# Swapping residues in a nanobody against a glutathione S-transferase domain protein

The target is a glutathione S-transferase domain protein from Cyanophyceae.

Target sequence: MSVQADTTAPQLILHITQRSQWEQARREGIYRGDTLDTEGFIHCSTPAQIVKVANKFFFQHQELIVLWIDSRRVLVEIKYEESEPEEQYPHIYGSLNIDAVIKVIEFARGANGKFEFPPQLVGFT

Starting nanobody, numbered sequentially along the chain: QVQLVESGGGMVQPGGSLRLSCAASGFTGSVIFQSWVRRAPGKGPEWVSVIFDDGGSTSYADSVEGRFTISRDNAKNTLYLQMNSLKPEDTALYYCARLDSDPEEYTPYWGQGTQVTVSS

Backbone model:
Amino acid sequence: MSVQADTTAPQLILHITQRSQWEQARREGIYRGDTLDTEGFIHCSTPAQIVKVANKFFFQHQELIVLWIDSRRVLVEIKYEESEPEEQYPHIYGSLNIDAVIKVIEFARGANGKFEFPPQLVGFT
Amino acid sequence: QVQLVESGGGMVQPGGSLRLSCAASGFTGSVIFQSWVRRAPGKGPEWVSVIFDDGGSTSYADSVEGRFTISRDNAKNTLYLQMNSLKPEDTALYYCARLDSDPEEYTPYWGQGTQVTVSS
Repeated sequence: MSVQADTTAPQLILHITQRSQWEQARREGIYRGDTLDTEGFIHCSTPAQIVKVANKFFFQHQELIVLWIDSRRVLVEIKYEESEPEEQYPHIYGSLNIDAVIKVIEFARGANGKFEFPPQLVGFT
Repeated sequence: QVQLVESGGGMVQPGGSLRLSCAASGFTGSVIFQSWVRRAPGKGPEWVSVIFDDGGSTSYADSVEGRFTISRDNAKNTLYLQMNSLKPEDTALYYCARLDSDPEEYTPYWGQGTQVTVSS
């Protein structure tokens, strides 16, 4: 029988940030990220999008983490909008309540210096 | 009750090919992604490949890219891994994993694995 409440929209969305930004958000109870004041939303990715985003936009960053967000727990509106041609990305239109973050994953480069799909997303230890 | 069953493993010489299958049954949620992971003797787990529900985007670990191909047949609810140009370092227990949009958790499901042995 269905043990699920809803199967229609992607429930897991991801956000790349630096460890220090997340630690500050935990102390404050909300996460704003870098773009909320300038663009009006927090940029997120689906699991399929995360590696491409990391390698395109976060190449020079260190100490990155991925916030694993249950979209059903986010208190503000999430819109799927084009940030690139023919590809929609989830955007959180407001501050992120930190209790929507269900997991935090270290996100490191492989031996070739590029980010790879993190095995922690499959729960393998 | 949900189940993932891997098959198709075996012994093969270097340069050979194998196709692994992973049959899924009992799942009621929508797939977010499906993946192959392997565990070599004495080593921790290594991600191999993933396929997503966004029309079938795929990604591969550098060590297997160009040699392995992940695919799926939704009508048969089966995931595949075509492995070509096999090397001794590909020897491992291969697992399929699946993450569904189950609202209770984002807990991946695992099979029991199928052994691949590439002997020189």

Every structure here is a computed model, and every binding outcome is a prediction drawn from those models rather than a measurement.

## Design 1: F33→I and S101→D

This variant is predicted to bind the target more tightly than the starting nanobody. In CDR1, I33 touches the same hydrophobic target residues as the phenylalanine it replaces: P47, F117, L121 and V122. In CDR3, S101 only grazes target Q11, whereas D101 rests against it and forms a salt bridge with target R72.

Elsewhere, binder P108 gains target G123, while binder Y95 and Y106 lose their packing against target F124 and Q11, respectively. The salt bridge is a plausible source of the gain, but neither swap is tested alone. This design becomes the template, the best so far and the base for further swaps.

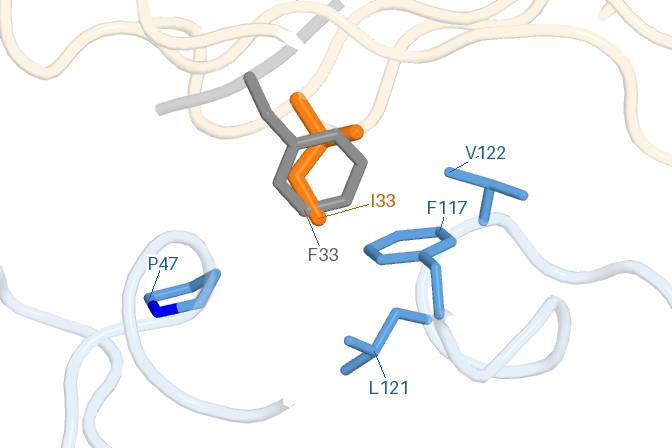
F33→I beside target P47, F117, L121 and V122, with the old side chain gray, the new one orange and target residues blue. Dashes in these pictures mark polar contacts in a single prediction; only those that persist from model to model count as bonds in the text.

## Design 2: F52→I and Y106→R

These swaps greatly weaken predicted binding to the target. In the template, F52 in CDR2 lies against target P47, A48 and F117. Y106 in CDR3 covers target L12, W68 and I102 and makes a backbone hydrogen bond to target K103.

The variant cannot be placed reliably on the target, so its contacts are unknown. Removing both rings probably costs hydrophobic packing, and arginine would bring a charge to a largely nonpolar patch. The template stays.

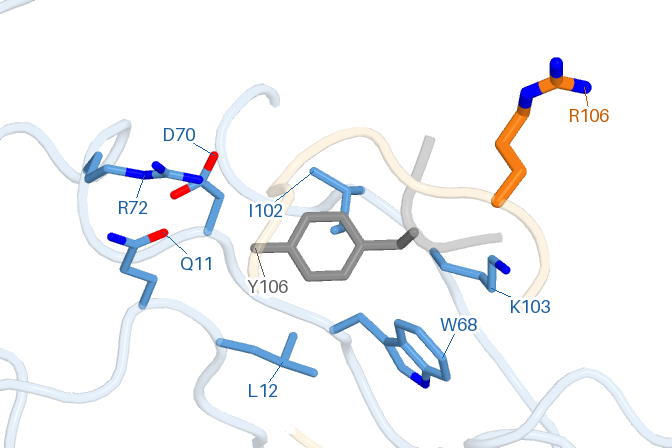
Y106→R overlaid on the template's pose, with target Q11, L12, W68, D70, R72, I102 and K103.

## Design 3: S57→Y and D101→K

With these swaps, the binder is expected to bind the target far less readily, and neither is kept. S57 in CDR2 only skims target A48 in the template, while binder D101 meets target Q11 and pairs with target R72.

No trustworthy arrangement emerges for the variant. Lysine would put a positive charge beside that arginine, likely turning attraction into repulsion, though the bulky tyrosine may also contribute.

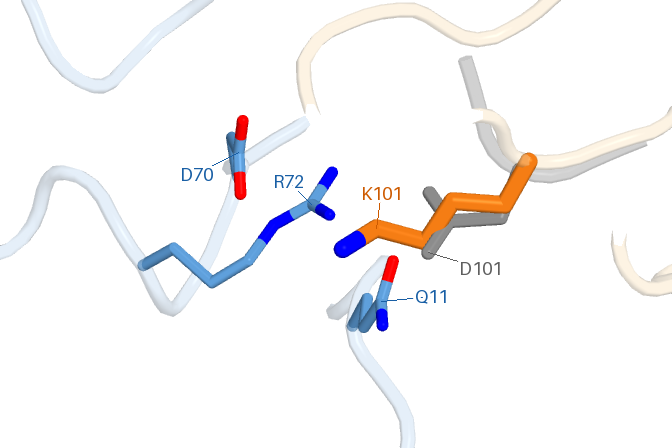
D101→K superimposed on the template's pose near target Q11, D70 and R72.

## Design 4: S35→Q and P103→K

This pair renders the binder less potent at binding the target in the prediction. The template's small S35, in CDR1, sits against target V122, and P103 in CDR3 leans on target R72.

The variant's position is too uncertain to read contacts from. Glutamine may be too long for the space, while lysine removes proline's restraint on the loop and adds a like charge near the arginine. Both swaps are dropped.

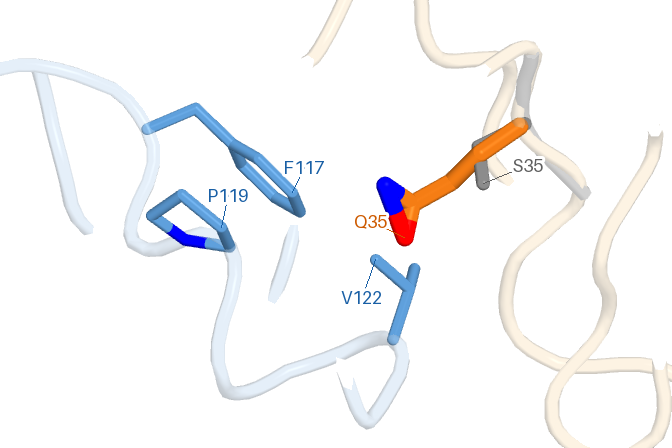
S35→Q laid over the template's pose, with target F117, P119 and V122.

## Design 5: I32→V and S57→F

When these swaps enter the template, predicted binding is sharply weakened, so they are not carried forward. I32 in CDR1 normally touches target L12, and binder S57 just reaches target A48.

The model settles on no dependable complex. Valine, a carbon smaller, may fall short of the leucine, or a ring at binder position 57 may crowd the interface. Design 3 also has a ring there, but it too carries a second swap.

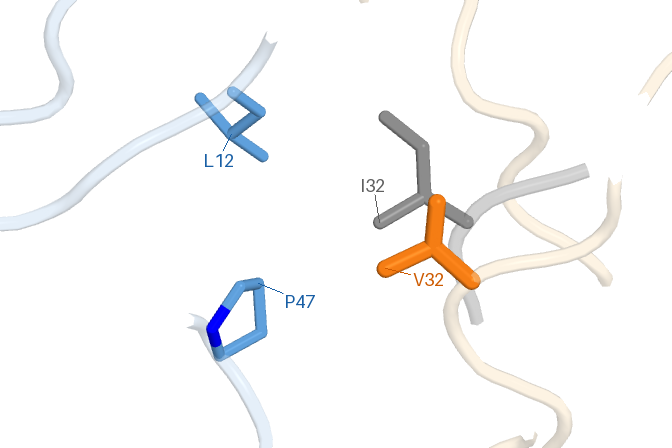
I32→V next to target L12 and P47.

## Design 6: F52→R and D101→T

The modelled complex with this variant is much weaker than with the template, which stays in place. The swaps remove the binder's ring from target P47, A48 and F117, along with the negative charge facing target R72.

Without a reliable placement, the cause can only be inferred. Arginine seems a poor match for that nonpolar surface, and neutral threonine cannot form a salt bridge.

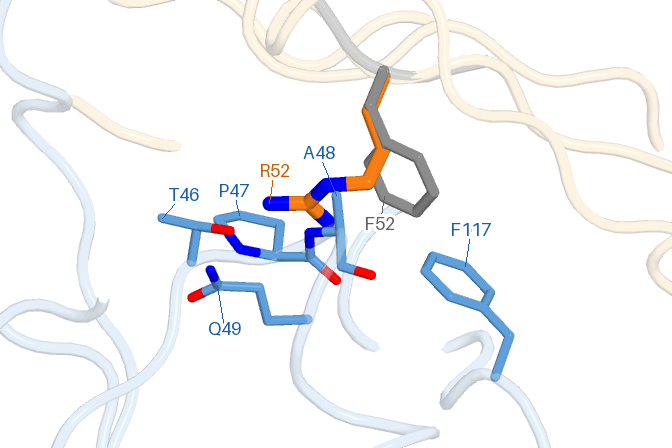
F52→R overlaid on the template's pose beside target T46, P47, A48, Q49 and F117.

## Design 7: D54→M and P103→R

These swaps leave predicted binding essentially unchanged. In the template, D54 in CDR2 brushes target A48 and binder P103 touches target R72. Neither replacement keeps a consistent hold on the target.

Binder Y106 gains a hydrogen bond to target D70, while binder I33 loses target V122 and framework W47 loses target P119. These shifts may roughly cancel, and the proline appears replaceable in this pairing. With no clear gain, the template stays.

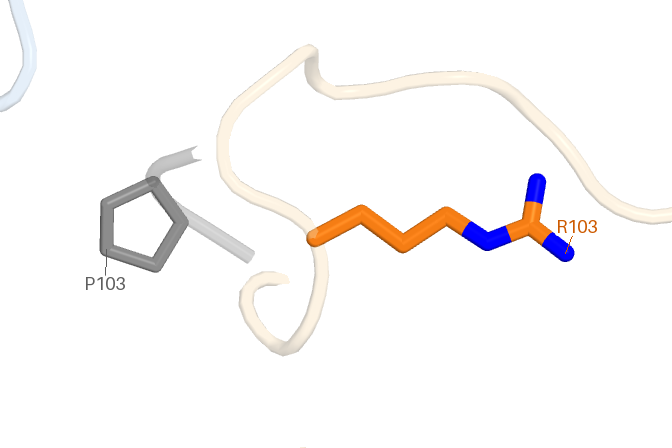
P103→R with the old binder laid onto the new pose and no target residue near enough to draw.

## Design 8: S35→I and Y106→D

Carrying this pair, the binder is predicted to engage the target much less readily. Binder S35 adjoins target V122 in the template, and binder Y106 spreads over target L12, W68 and I102.

The variant has no convincing docked position. Aspartate would leave that hydrophobic patch uncovered and put a negative charge near target D70, and branched isoleucine may not fit where serine does. Neither swap is kept.

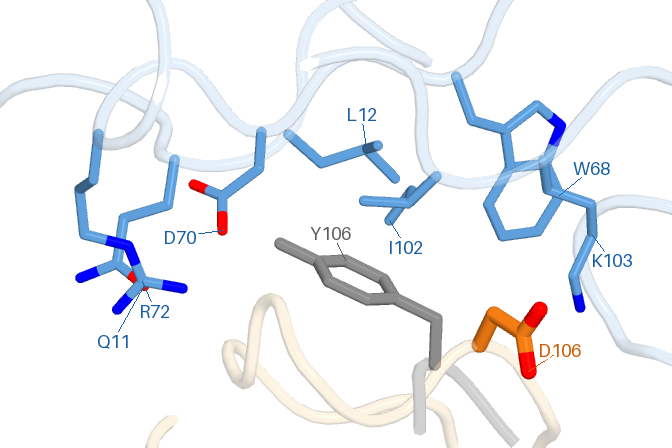
Y106→D superimposed on the template's pose, with target residues including L12, W68, D70 and I102.

## Design 9: S30→R and E105→D

These swaps make the binder more potent in its predicted binding. S30 in CDR1 has no lasting target contact, but R30 reaches target T8 and A9, lying along them and hydrogen bonding to their backbone. Arginine suits such a loop because it is long and can donate hydrogen bonds to backbone carbonyls.

In CDR3, neither E105 nor D105 holds onto the target. The contacts point to the arginine, though an indirect effect of the shorter acid is possible. This design is the new template.

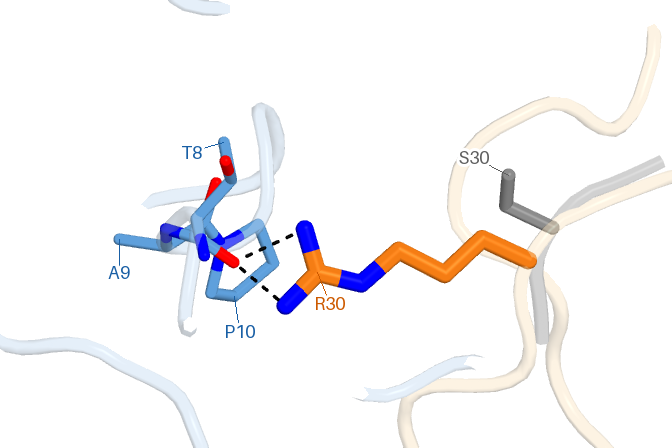
S30→R alongside target T8, A9 and P10.

## Design 10: R30→N and D101→S

When this pair is introduced, computed binding is weakened. Binder N30 loses the arginine's grip on target T8 and A9. In the current template, binder D101 lies against target P10 and Q11 and hydrogen bonds to the backbone of target Q11 and L12, in place of its earlier salt bridge. Serine merely brushes that glutamine.

Packing shifts elsewhere too: binder V50 gains target V122, for example, while binder I32 loses target P10. Both swaps appear to loosen the hold on the target's N-terminal stretch, and both are dropped.

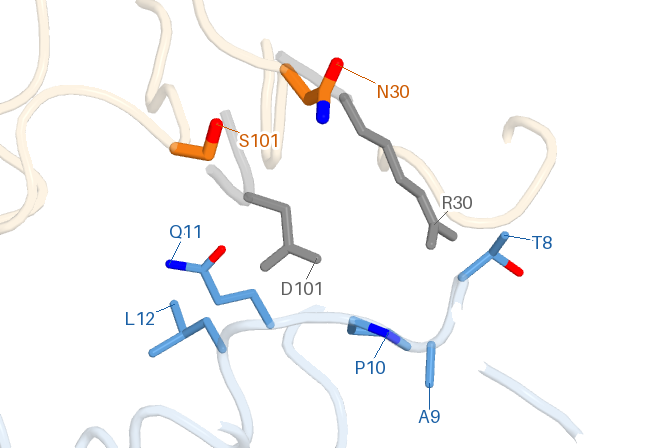
R30→N and D101→S with target T8, A9, P10, Q11 and L12.

## Design 11: I33→W and D53→V

This variant is predicted to bind far less tightly than the template, which is retained. Binder I33 nestles among target P47, F117, L121 and V122, whereas D53 in CDR2 has no stable partner on the target.

The new complex is too uncertain to interpret. Tryptophan may overfill the hydrophobic site, and valine could disturb the shape of CDR2.

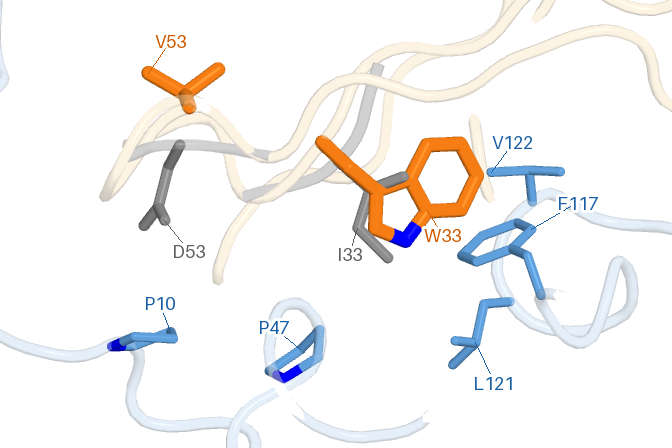
I33→W and D53→V laid over the template's pose, with target P10, P47, F117, L121 and V122.

## Design 12: D101→F and D102→N

These CDR3 swaps severely weaken modelled binding. Binder F101 touches target Q11, L12 and R72, but lacks the aspartate's hydrogen bonds to the target backbone. At binder position 102, asparagine gives up a faint contact with target R72.

Binder R30 also loses its hydrogen bond to target T8, and binder I32 parts from target P10. Added bulk seems a poor substitute for the polar bonds here, and losing negative charge near the target's arginine may matter too. The template stays.

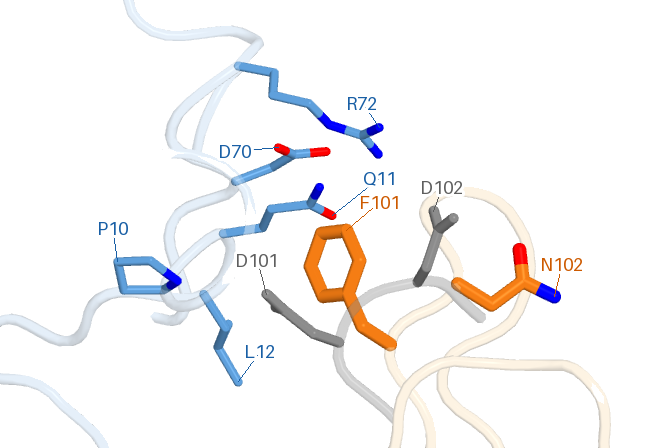
D101→F and D102→N near target P10, Q11, L12, D70 and R72.

## Design 13: I33→F and D101→S

With both starting residues restored, the binder is expected to bind less readily, so the reversal is not kept. Binder F33 retains target F117, L121 and V122 but misses P47. Binder S101 trades the aspartate's backbone hydrogen bonds for a glancing contact with target Q11.

Binder I32 loses target P10 and L12, and target V122 loses binder S35 while gaining framework W110. This agrees with design 1, although the two positions again change together.

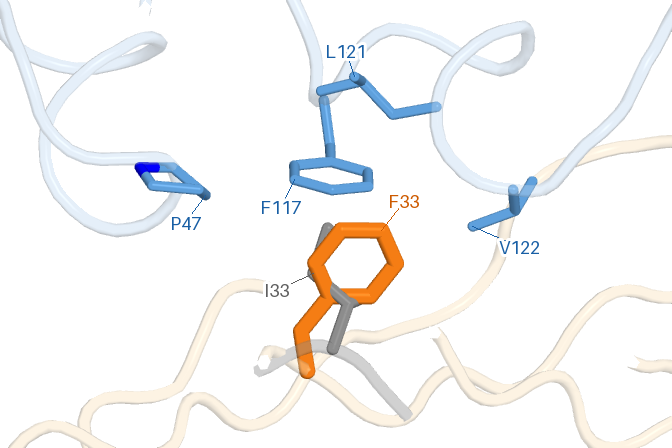
I33→F among target P47, F117, L121 and V122.

## Design 14: S57→D and S59→L

This CDR2 pair renders the nanobody a more potent binder in the prediction. Neither serine steadily touches the target in the current template. Binder L59 now settles against target V51 and F117, while binder D57 only skims target A48. Framework W47 loses target P119.

Leucine plausibly helps by extending the hydrophobic contact around target F117, though its effect is not separated from the aspartate's. Both swaps join the template.

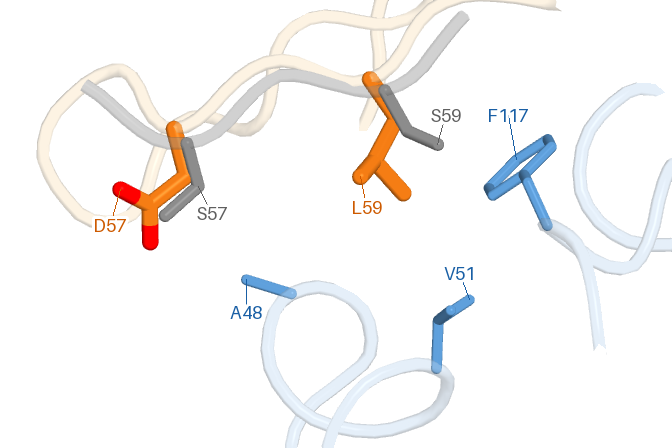
S57→D and S59→L beside target A48, V51 and F117.

## Design 15: I32→L and P103→E

When these swaps are made, predicted binding drops steeply. Binder I32 contacts target P10 and L12, but its replacement scarcely reaches the latter. Binder E103 loses the proline's contact with target R72 and forms no steady salt bridge, despite the opposite charges.

Binder D101 also loses target P10 and its hydrogen bond to target Q11, and framework W47 loses target F124. Altered branching at position 32 or a looser CDR3 may unsettle the surrounding fit. The template is unchanged.

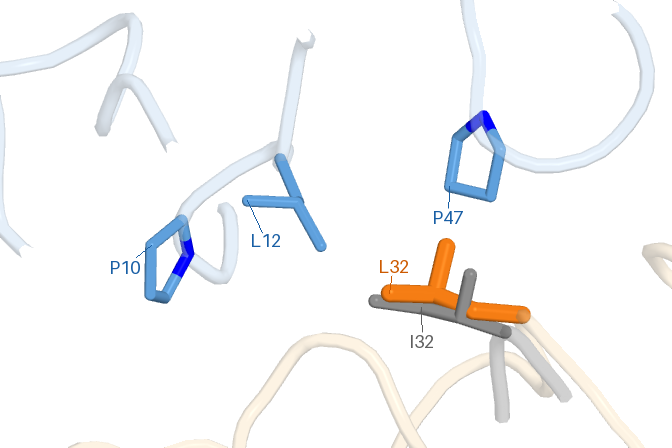
I32→L with target P10, L12 and P47.

## Design 16: D54→Y and Y106→V

The complex with this variant is predicted to be far weaker, and both swaps are discarded. In the template, binder D54 rests on target A48. Binder Y106 covers target L12, W68, D70 and I102 and hydrogen bonds to target R72.

The variant cannot be positioned with confidence. Valine is hydrophobic but has neither tyrosine's reach nor its hydroxyl, which may explain the loss. The new ring in CDR2 could also interfere.

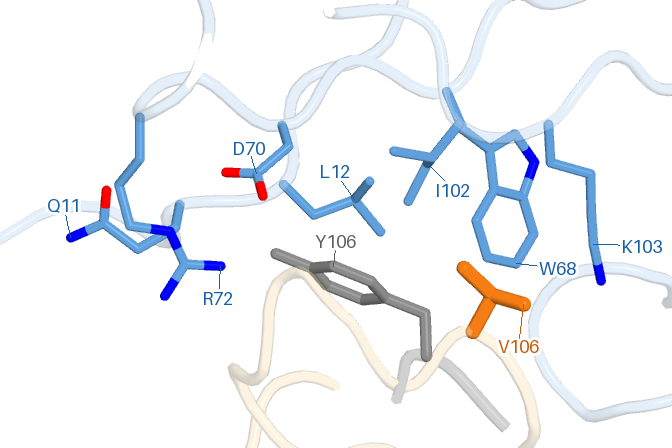
Y106→V overlaid on the template's pose, with target residues including L12, W68, D70, R72 and I102.

## The resulting nanobody

Design 14 is the best overall, carrying S30→R, F33→I, S57→D, S59→L, S101→D and E105→D. Its predicted binding is far better than the starting nanobody's, and confidence in its modelled interface is moderate.

Final sequence: QVQLVESGGGMVQPGGSLRLSCAASGFTGRVIIQSWVRRAPGKGPEWVSVIFDDGGDTLYADSVEGRFTISRDNAKNTLYLQMNSLKPEDTALYYCARLDDDPEDYTPYWGQGTQVTVSS

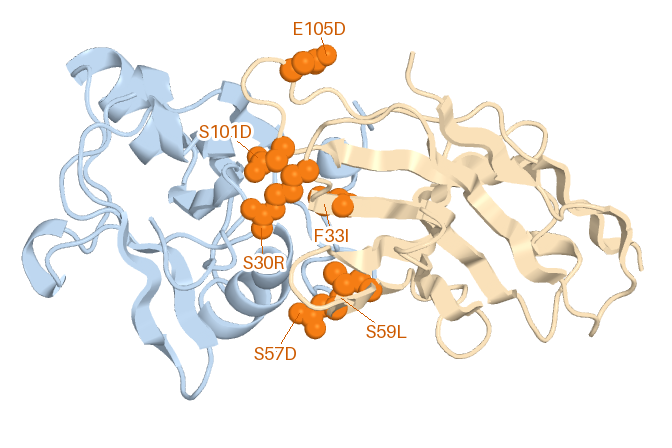
The whole final complex, with the target pale blue, the binder pale orange and side chains that differ from the start as orange spheres.

## What this target wants from a binder

Because the swaps all come in pairs, preferences at single positions are inferences. The predictions favor hydrophobic cover around target P47 and F117, supplied by a medium-sized I33, an aromatic F52 and an aliphatic L59 on the binder. Framework V37, P45, W47 and W110 contact target F124, though none of them is varied.

Along target T8 to L12, the predictions favor side chains that hydrogen bond to backbone, namely binder R30 and D101, supported by packing from binder I32. They also favor tyrosine at binder position 106, over target L12, W68 and I102, and a small serine at binder position 35, beside target V122.

On the binder, the predictions argue against losing the rings at 52 or 106, replacing D101 or reshaping I32. They also disfavor designs with tryptophan at 33, larger side chains at 35 or aromatic ones at 57.